User: What chemical problem does this site on the LAGLIDADG homing endonuclease domain pose for a nanobody?

Advisor: It is a largely helical surface where hydrophobic side chains lie among lysines, aspartates and histidines. A binder has to cover the greasy parts without leaving polar groups buried and unpaired. All structures and binding effects here are computed predictions, not experimental findings.

User: The target sequence is MFYKKGKKVISPNIKKYITPLALAIFIMDDGGWAKPGVRIATNNFKLEEVQLLAEILKRKYNLDCTVQKIATVGQYSLYIKGLAVPALQKLILPHFHTSMYYKLGL

The starting nanobody is QVQLQESGGGLVQAGGSLRLSCAASGNTSNIDAAGWYRQAPGKEREFVAGILGRRTAYADSVKGRFTISRDNAKNTVYLQMNSLKPEDTAVYYCAAEDSVTLTLYWGQGTQVTVSS

Co-folded model of the target and the binder:
Amino acid sequence: MFYKKGKKVISPNIKKYITPLALAIFIMDDGGWAKPGVRIATNNFKLEEVQLLAEILKRKYNLDCTVQKIATVGQYSLYIKGLAVPALQKLILPHFHTSMYYKLGL
Amino acid sequence: QVQLQESGGGLVQAGGSLRLSCAASGNTSNIDAAGWYRQAPGKEREFVAGILGRRTAYADSVKGRFTISRDNAKNTVYLQMNSLKPEDTAVYYCAAEDSVTLTLYWGQGTQVTVSS
């Protein structure tokens, strides 16, 4: 049986992506509609960083996410589930231009 | 607390250029994401451009004409606006986001007027 470490701390790199404006920029740059949800390319992140990002999005914003393997071995994407999309839209649409609404299924 | 001061607005002929500056002061150590927004008379405020590290995003109507950039040594975010059109006429607002407190700070706005 393995013991958990103490409290996890947010790495400086992950902090950049957990705020509404930052998340909006991230999705506009590296995200897209993957019906019925939203996928974010996280291929330059380690698995544990993508998992931490998913945990923070759930904890702070109640956004249910999954971490998914992609075709490139050792790379992952973050998938925001369809039921969370209305909450995601409410959080980040003030920072989205209408020309990019299609990335959020709009 | 963070204060944002915009400058560089003014009157310019169509086809001209302006460079907006947004200087941040105060406790800026956790300011990571920043953006430019604009509001034309009788319209809602709209997102124009955003920057987070090396990542940038632009409204389609300004892509290729506007460039957002940052000088971290000066705590300043810029919007270089080229090939300006009358429809770019608006009050331009800077916003910056604290990554720890999640507070979104706004500047007072600077008027950009593009005449034909």
């Amino acid at each position: 049986m393995f013991y958990k470490k103490g409290k996890k701390v947010i790495s400086p790199n992950i902090k950049k992506y957990i705020t509404p404006l930052a998340l909006a920029i991230f999705i506009m740059d590296d995200g897209g509609w993957a019906k019925p949800g939203v996928r974010i390319a996280t291929n330059n992140f380690k698995l544990e960083e993508v998992q931490l990002l998913a945990e923070i999005l759930k904890r702070k914003y109640n956004l249910d996410c999954t971490v998914q393997k992609i075709a490139t071995v050792g790379q992952y994407s973050l998938y925001i589930k369809g039921l969370a999309v209305p909450a995601l839209q409410k959080l980040i649409l003030p920072h989205f231009h209408t020309s990019m609404y299609y990335k959020l299924g709009l | 607390q963070v204060q944002l001061q915009e400058s560089g607005g003014g009157l310019v002929q169509a086809g001209g250029s302006l460079r907006l500056s947004c200087a941040a002061s105060g406790n800026t150590s956790n300011i990571d994401a920043a953006g430019w927004y604009r509001q034309a008379p009788g319209k809602e405020r709209e997102f124009v451009a955003g920057i987070l590290g090396r990542r940038t995003a632009y409204a389609d109507s300004v892509k290729g004409r506007f460039t957002i950039s940052r000088d971290n040594a000066k705590n300043t975010v810029y919007l270089q606006m080229n090939s300006l059109k009358p429809e770019d006429t608006a009050v331009y607002y800077c916003a910056a986001e604290d990554s720890v407190t999640l507070t979104l700070y706004w500047g007072q706005g600077t008027q950009v007027t593009v005449s034909s």

Numbering runs sequentially along each chain, and the starting design is the current lead. Is the Gly35→His, Leu52→Tyr variant affinity-enhancing, affinity-reducing or neutral?

Advisor: Strongly affinity-reducing, by prediction. In the lead, CDR1's Gly35 grazes target Leu21, and CDR2's Leu52 packs against target Lys16, Tyr17, Ala22 and Ile25. The variant has no reliable pose. Two added rings may crowd the interface, but neither can be singled out.

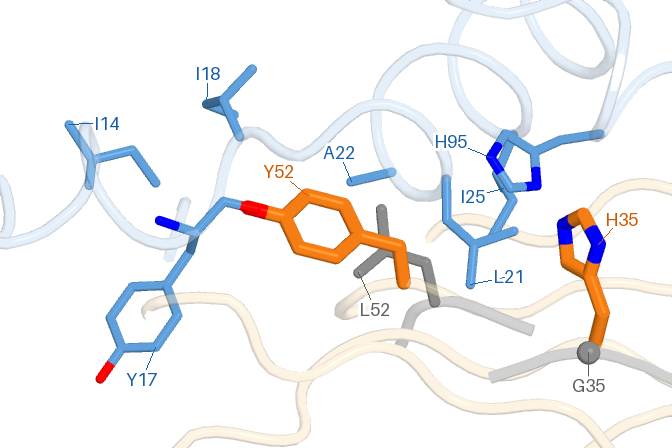
Gly35→His and Leu52→Tyr near target Tyr17, Leu21 and Ile25, with old side chains gray, new ones orange and target residues blue. Dashes in these pictures mark polar contacts in a single prediction; the discussion ignores those that don't recur across predictions.

User: Is Leu52→Phe an improvement or a regression?

Advisor: A predicted regression. The ring keeps target Ala22 and Ile25 but trades Lys16 and Tyr17 for Ile18. Binder Arg55 and Glu97 each lose a hydrogen bond, though new ones form to target Lys16. Leucine's smaller, branched shape seems the better fit.

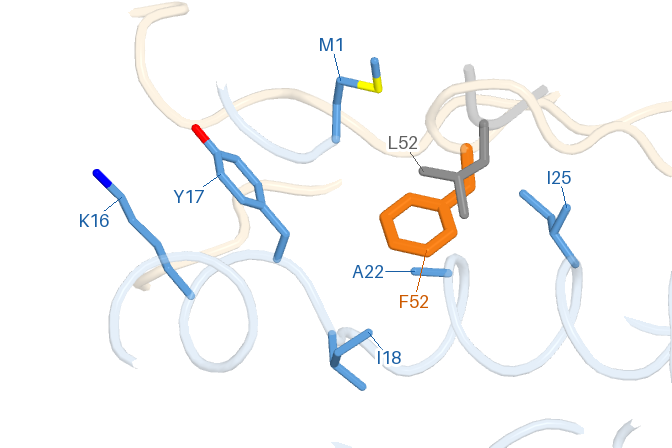
Leu52→Phe with target Lys16, Tyr17, Ile18, Ala22 and Ile25.

User: How would you characterise Gly50→Phe?

Advisor: Severely impaired binding in the model. This CDR2 glycine just reaches target Ile25, and with phenylalanine no convincing complex emerges. There is probably no room for a ring here.

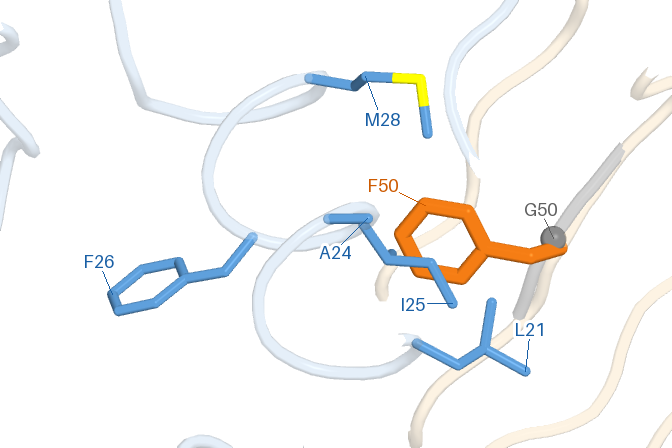
Gly50→Phe laid onto the earlier pose, near target Leu21, Ile25 and Met28.

User: Suppose someone swaps in Ile51→Leu and Ser99→Arg. Is that an upgrade?

Advisor: No, the prediction is a wash. CDR2 position 51 skims target Ile25 either way. In CDR3, binder Ser99 brushes target Lys15 and Thr19, and arginine adds only a glancing contact with Lys16. Both positions appear peripheral, and the lead stands.

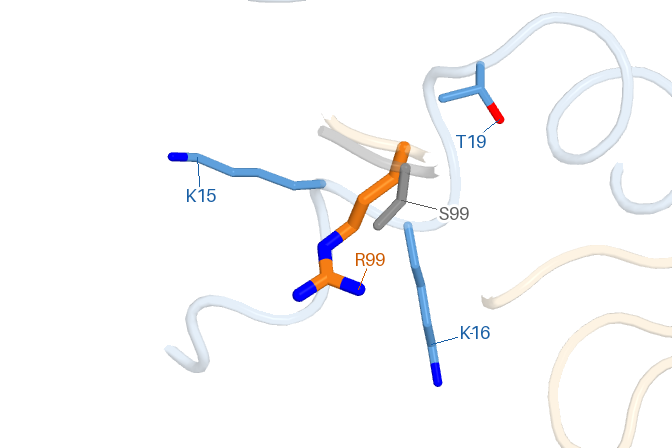
Ser99→Arg beside target Lys15, Lys16 and Thr19.

User: What does Ala34→Leu with Gly35→Leu do to affinity?

Advisor: It lowers predicted affinity sharply. Both CDR1 residues lightly touch target Leu21, and Ala34 also reaches Ile25. Leucines would match that chemistry, yet the model cannot place the variant with confidence. Their bulk may be the problem, at either position or both.

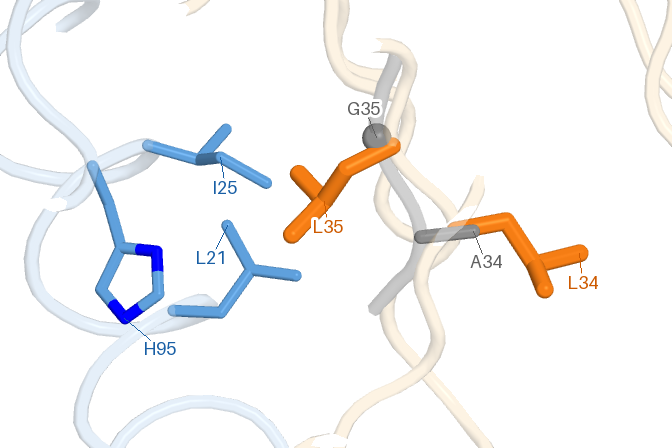
Ala34→Leu and Gly35→Leu laid onto the earlier pose, near target Leu21, Ile25 and His95.

User: How would you classify Ala59→Val?

Advisor: Affinity-reducing in the model. This CDR2 position rests on target His97 before and after, but neighbouring binder Asp60 loses its packing and backbone hydrogen bond with target Ser99. Valine's branching close to the backbone may fit poorly here.

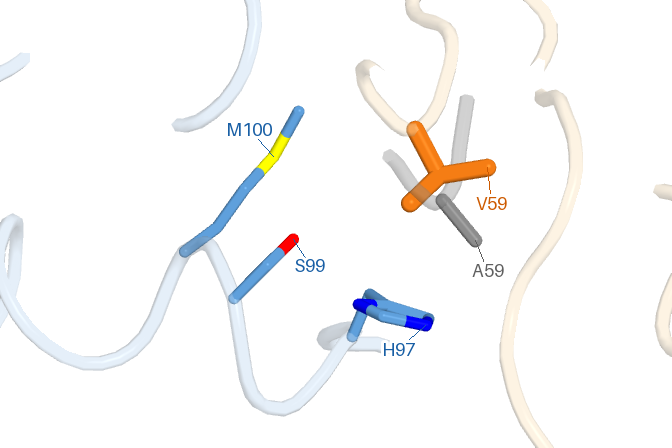
Ala59→Val with target His97, Ser99 and Met100.

User: Is Ala59→Pro with Ser99→Ala an improvement or a regression?

Advisor: Neither; it is predicted to perform on par. Proline keeps target His97 and adds Met100, while binder Ala99 brushes target Lys15 and Thr19 as serine does. Binder Asp60 loses the same contacts as with valine, so that loss alone cannot explain valine's result. Proline's extra packing may compensate. The lead is unchanged.

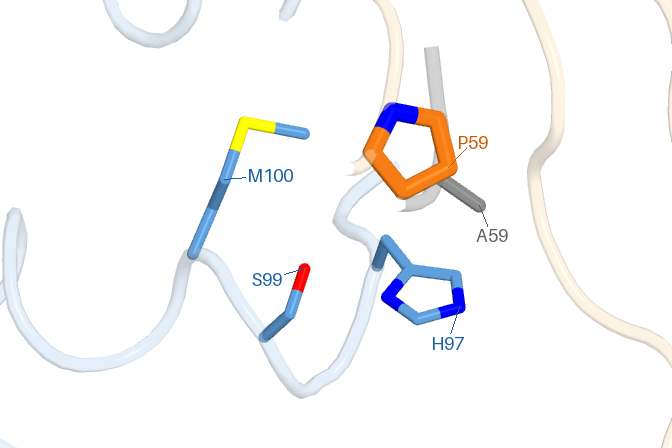
Ala59→Pro with target His97, Ser99 and Met100.

User: And the binding outcome of Ser99→Ala by itself?

Advisor: Essentially unchanged predicted binding, so it is not kept. Alanine retains the light contacts with target Lys15 and Thr19 and adds one with Lys16. The binder's serine hydroxyl appears dispensable.

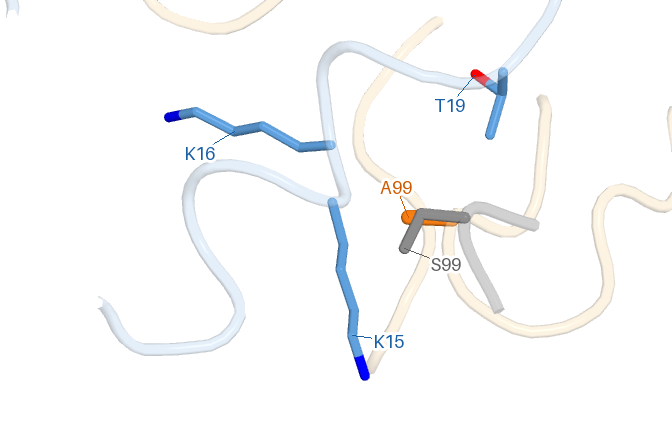
Ser99→Ala beside target Lys15, Lys16 and Thr19.

User: Would Gly35→Pro with Glu97→Phe be an upgrade?

Advisor: No, a large predicted downgrade, with no dependable pose. In the lead, CDR3's Glu97 packs along target Thr19, Pro20 and Leu21, and hydrogen-bonds to Thr19 and the backbone of Leu21 and Ala22. Phenylalanine cannot make those bonds, and proline could distort the binder's backbone near target Leu21. Either might be responsible.

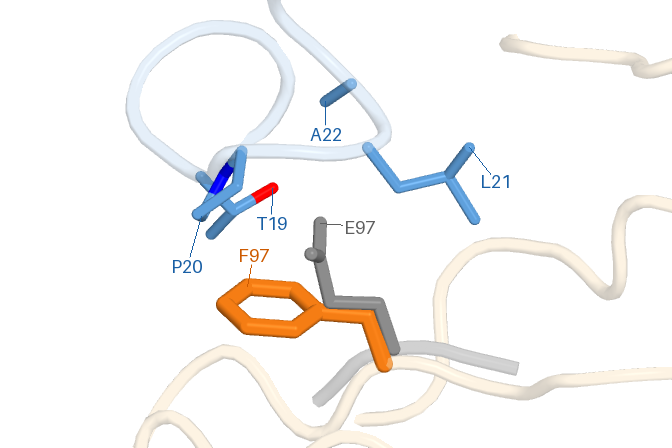
Glu97→Phe laid onto the earlier pose, near target Thr19, Pro20, Leu21 and Ala22.

User: What do Glu97→Leu and Ser99→Thr do to affinity?

Advisor: They lower it greatly in the model, which finds no reliable binding mode. Binder position 99 makes only light contacts and tolerates arginine and alanine, so suspicion falls on position 97, though it is not isolated. The exposed backbone at the start of the target's helix probably favors a hydrogen-bond acceptor, which leucine's side chain lacks.

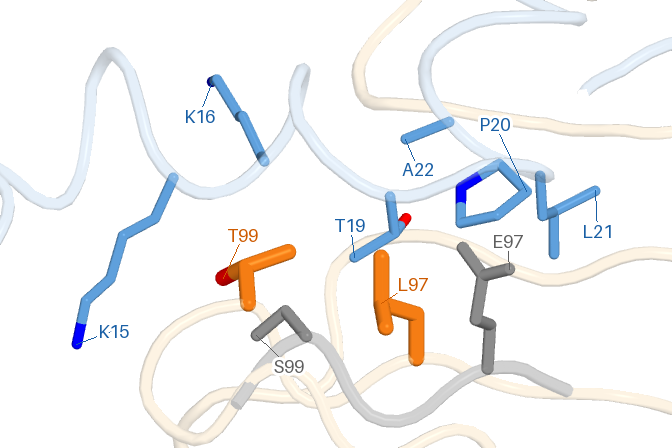
Glu97→Leu and Ser99→Thr near target Lys15, Thr19, Leu21 and Ala22.

User: How would you classify Ala57→Val with Asp98→Ser?

Advisor: Affinity-enhancing by prediction, and both carry into the new lead. In CDR2, Ala57 packs only on target Met28, whereas valine also reaches Ile25 and Asp29. CDR3 position 98 grazes target Thr19 either way. The gain comes despite binder Leu52 leaving target Lys16, binder Leu102 leaving Thr19, and binder Arg55 losing its hydrogen bond to Tyr17. Fuller hydrophobic packing is a plausible cause, but removing the aspartate's charge could also contribute.

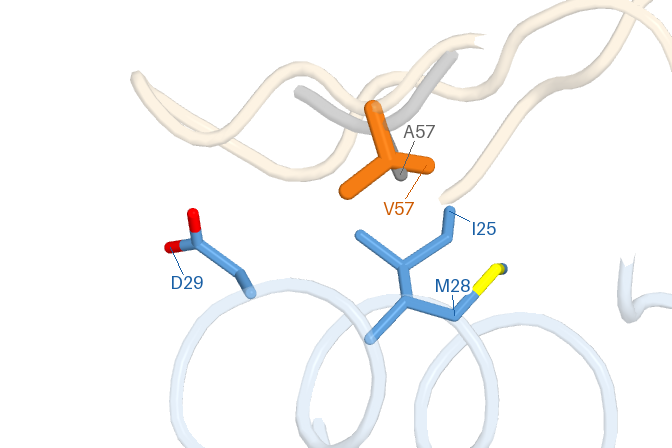
Ala57→Val with target Ile25, Met28 and Asp29.

User: Is Asp32→Asn an improvement or a regression over that lead?

Advisor: A predicted improvement, and it joins the current lead. In CDR1, Asp32 only packs against target Lys16, while asparagine also hydrogen-bonds to that residue's backbone. An amide can donate a hydrogen bond, which a carboxylate cannot, and this may matter more than an opposite charge near the lysine. Binder Leu102 regains target Thr19, although binder Glu97 loses its contacts with Pro20 and Leu21.

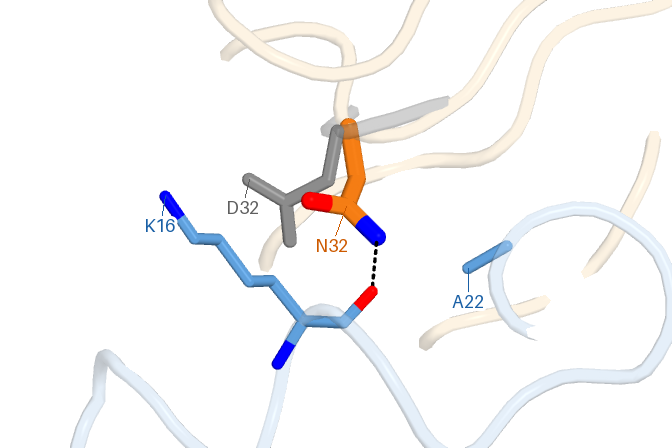
Asp32→Asn with target Lys16 and Ala22.

User: How would you characterise Ala34→Tyr?

Advisor: Impaired binding, as modelled. Despite its size, this CDR1 tyrosine only skims target Leu21 and Ile25, as alanine does. Binder Glu97 recovers target Pro20 and Leu21, while binder Arg55 stops packing on Tyr17. These mixed changes do not clearly explain the decline.

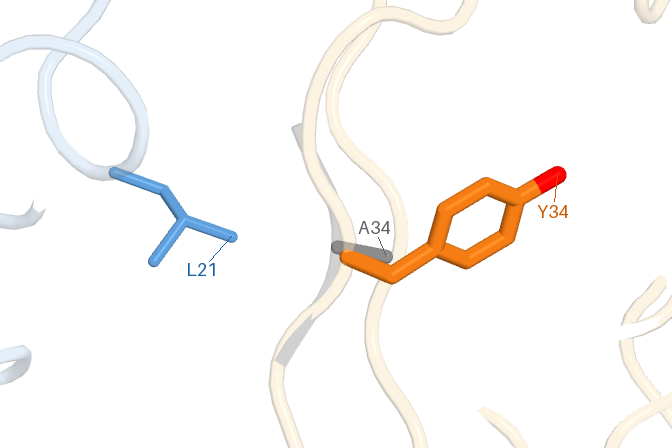
Ala34→Tyr beside target Leu21.

User: Suppose someone swaps in Ile51→Tyr. Is that an upgrade?

Advisor: No, a predicted downgrade. Contact with target Ile25 stays marginal. Binder Glu97 gains backbone hydrogen bonds, but binder Glu46 loses its bond to target His97, and binder Arg55 and Val57 lose packing on Tyr17 and Asp29, respectively. Since leucine is tolerated here, the larger ring may be displacing CDR2.

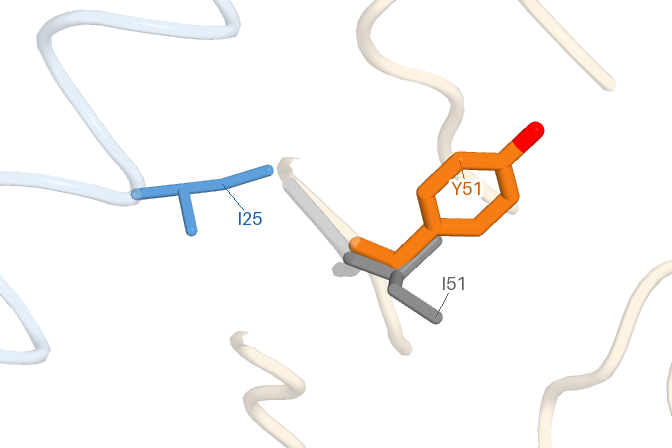
Ile51→Tyr beside target Ile25.

User: What does Gly50→Trp with Arg55→Glu do to affinity?

Advisor: Predicted affinity falls steeply, and no credible pose remains. In the lead, CDR2's Arg55 lies against target Phe26 and forms salt bridges with Asp29 and Asp30, which glutamate would be expected to repel. Tryptophan also adds bulk beside target Ile25, where phenylalanine alone is very damaging, so the cost of the charge reversal cannot be separated out.

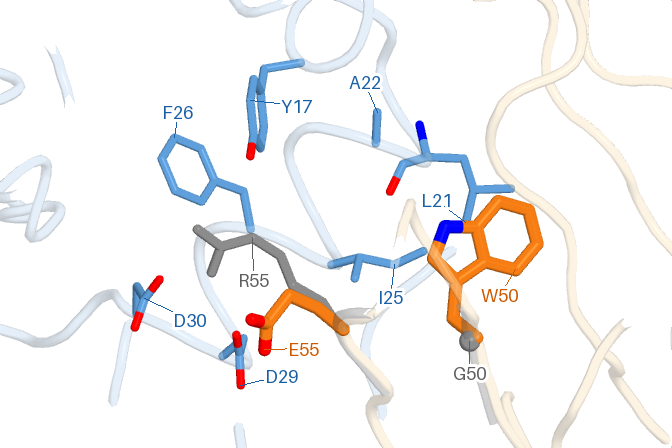
Gly50→Trp and Arg55→Glu laid onto the earlier pose, near target Ile25, Phe26, Asp29 and Asp30.

User: How would you classify Glu97→Gln with Ser99→Gly?

Advisor: Affinity-reducing in the prediction. Glutamine loses the hydrogen bond to target Thr19, though it packs on Thr19 and Pro20 and bonds to the Leu21 backbone. Binder position 99 trades one light contact, with target Lys15, for others. Binder Asn32 shifts from target Lys16 to Tyr17, which binder Leu52 no longer packs on. The lost charge or glycine's flexibility could underlie this rearrangement.

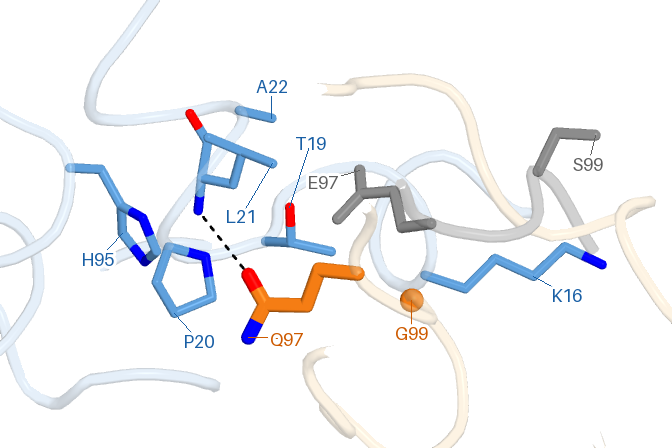
Glu97→Gln and Ser99→Gly near target Lys16, Thr19, Pro20 and Leu21.

User: Which design comes out best overall?

Advisor: The one carrying Asp32→Asn, Ala57→Val and Asp98→Ser. It is predicted to bind far better than the start, with a confidently modelled interface.

Its sequence is QVQLQESGGGLVQAGGSLRLSCAASGNTSNINAAGWYRQAPGKEREFVAGILGRRTVYADSVKGRFTISRDNAKNTVYLQMNSLKPEDTAVYYCAAESSVTLTLYWGQGTQVTVSS

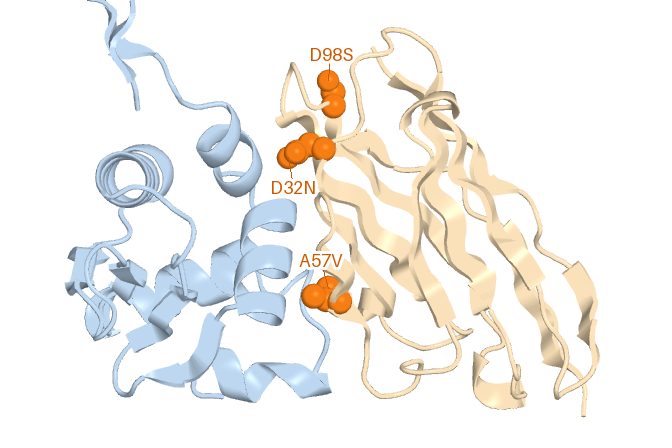
The whole final complex, with the target pale blue, the binder pale orange and side chains that differ from the start as orange spheres.

User: What does this target want from a binder?

Advisor: The predictions favor compact hydrophobic side chains over the target's Leu21, Ala22, Ile25 and Met28, supplied by binder Ala33, Leu52 and Val57, with framework Phe47 covering Met28, His95 and Phe96.

Around that patch they favor matched polar groups: binder Asn32 at the target's Lys16 backbone, Glu97 at Thr19, and positively charged Arg55 at Asp29 and Asp30. Framework Tyr37 and Glu46 hydrogen-bond to target His95 and His97, although no variant tests them. Binder position 99 accepts both alanine and arginine.

The predictions disfavor aromatic rings at binder positions 34, 50, 51 and 52, and valine at 59. On evidence from paired substitutions only, they also favor keeping Gly35, Arg55 and Glu97. A light contact need not mean spare room, so the binder's small residues at 34, 35 and 50 are best left small.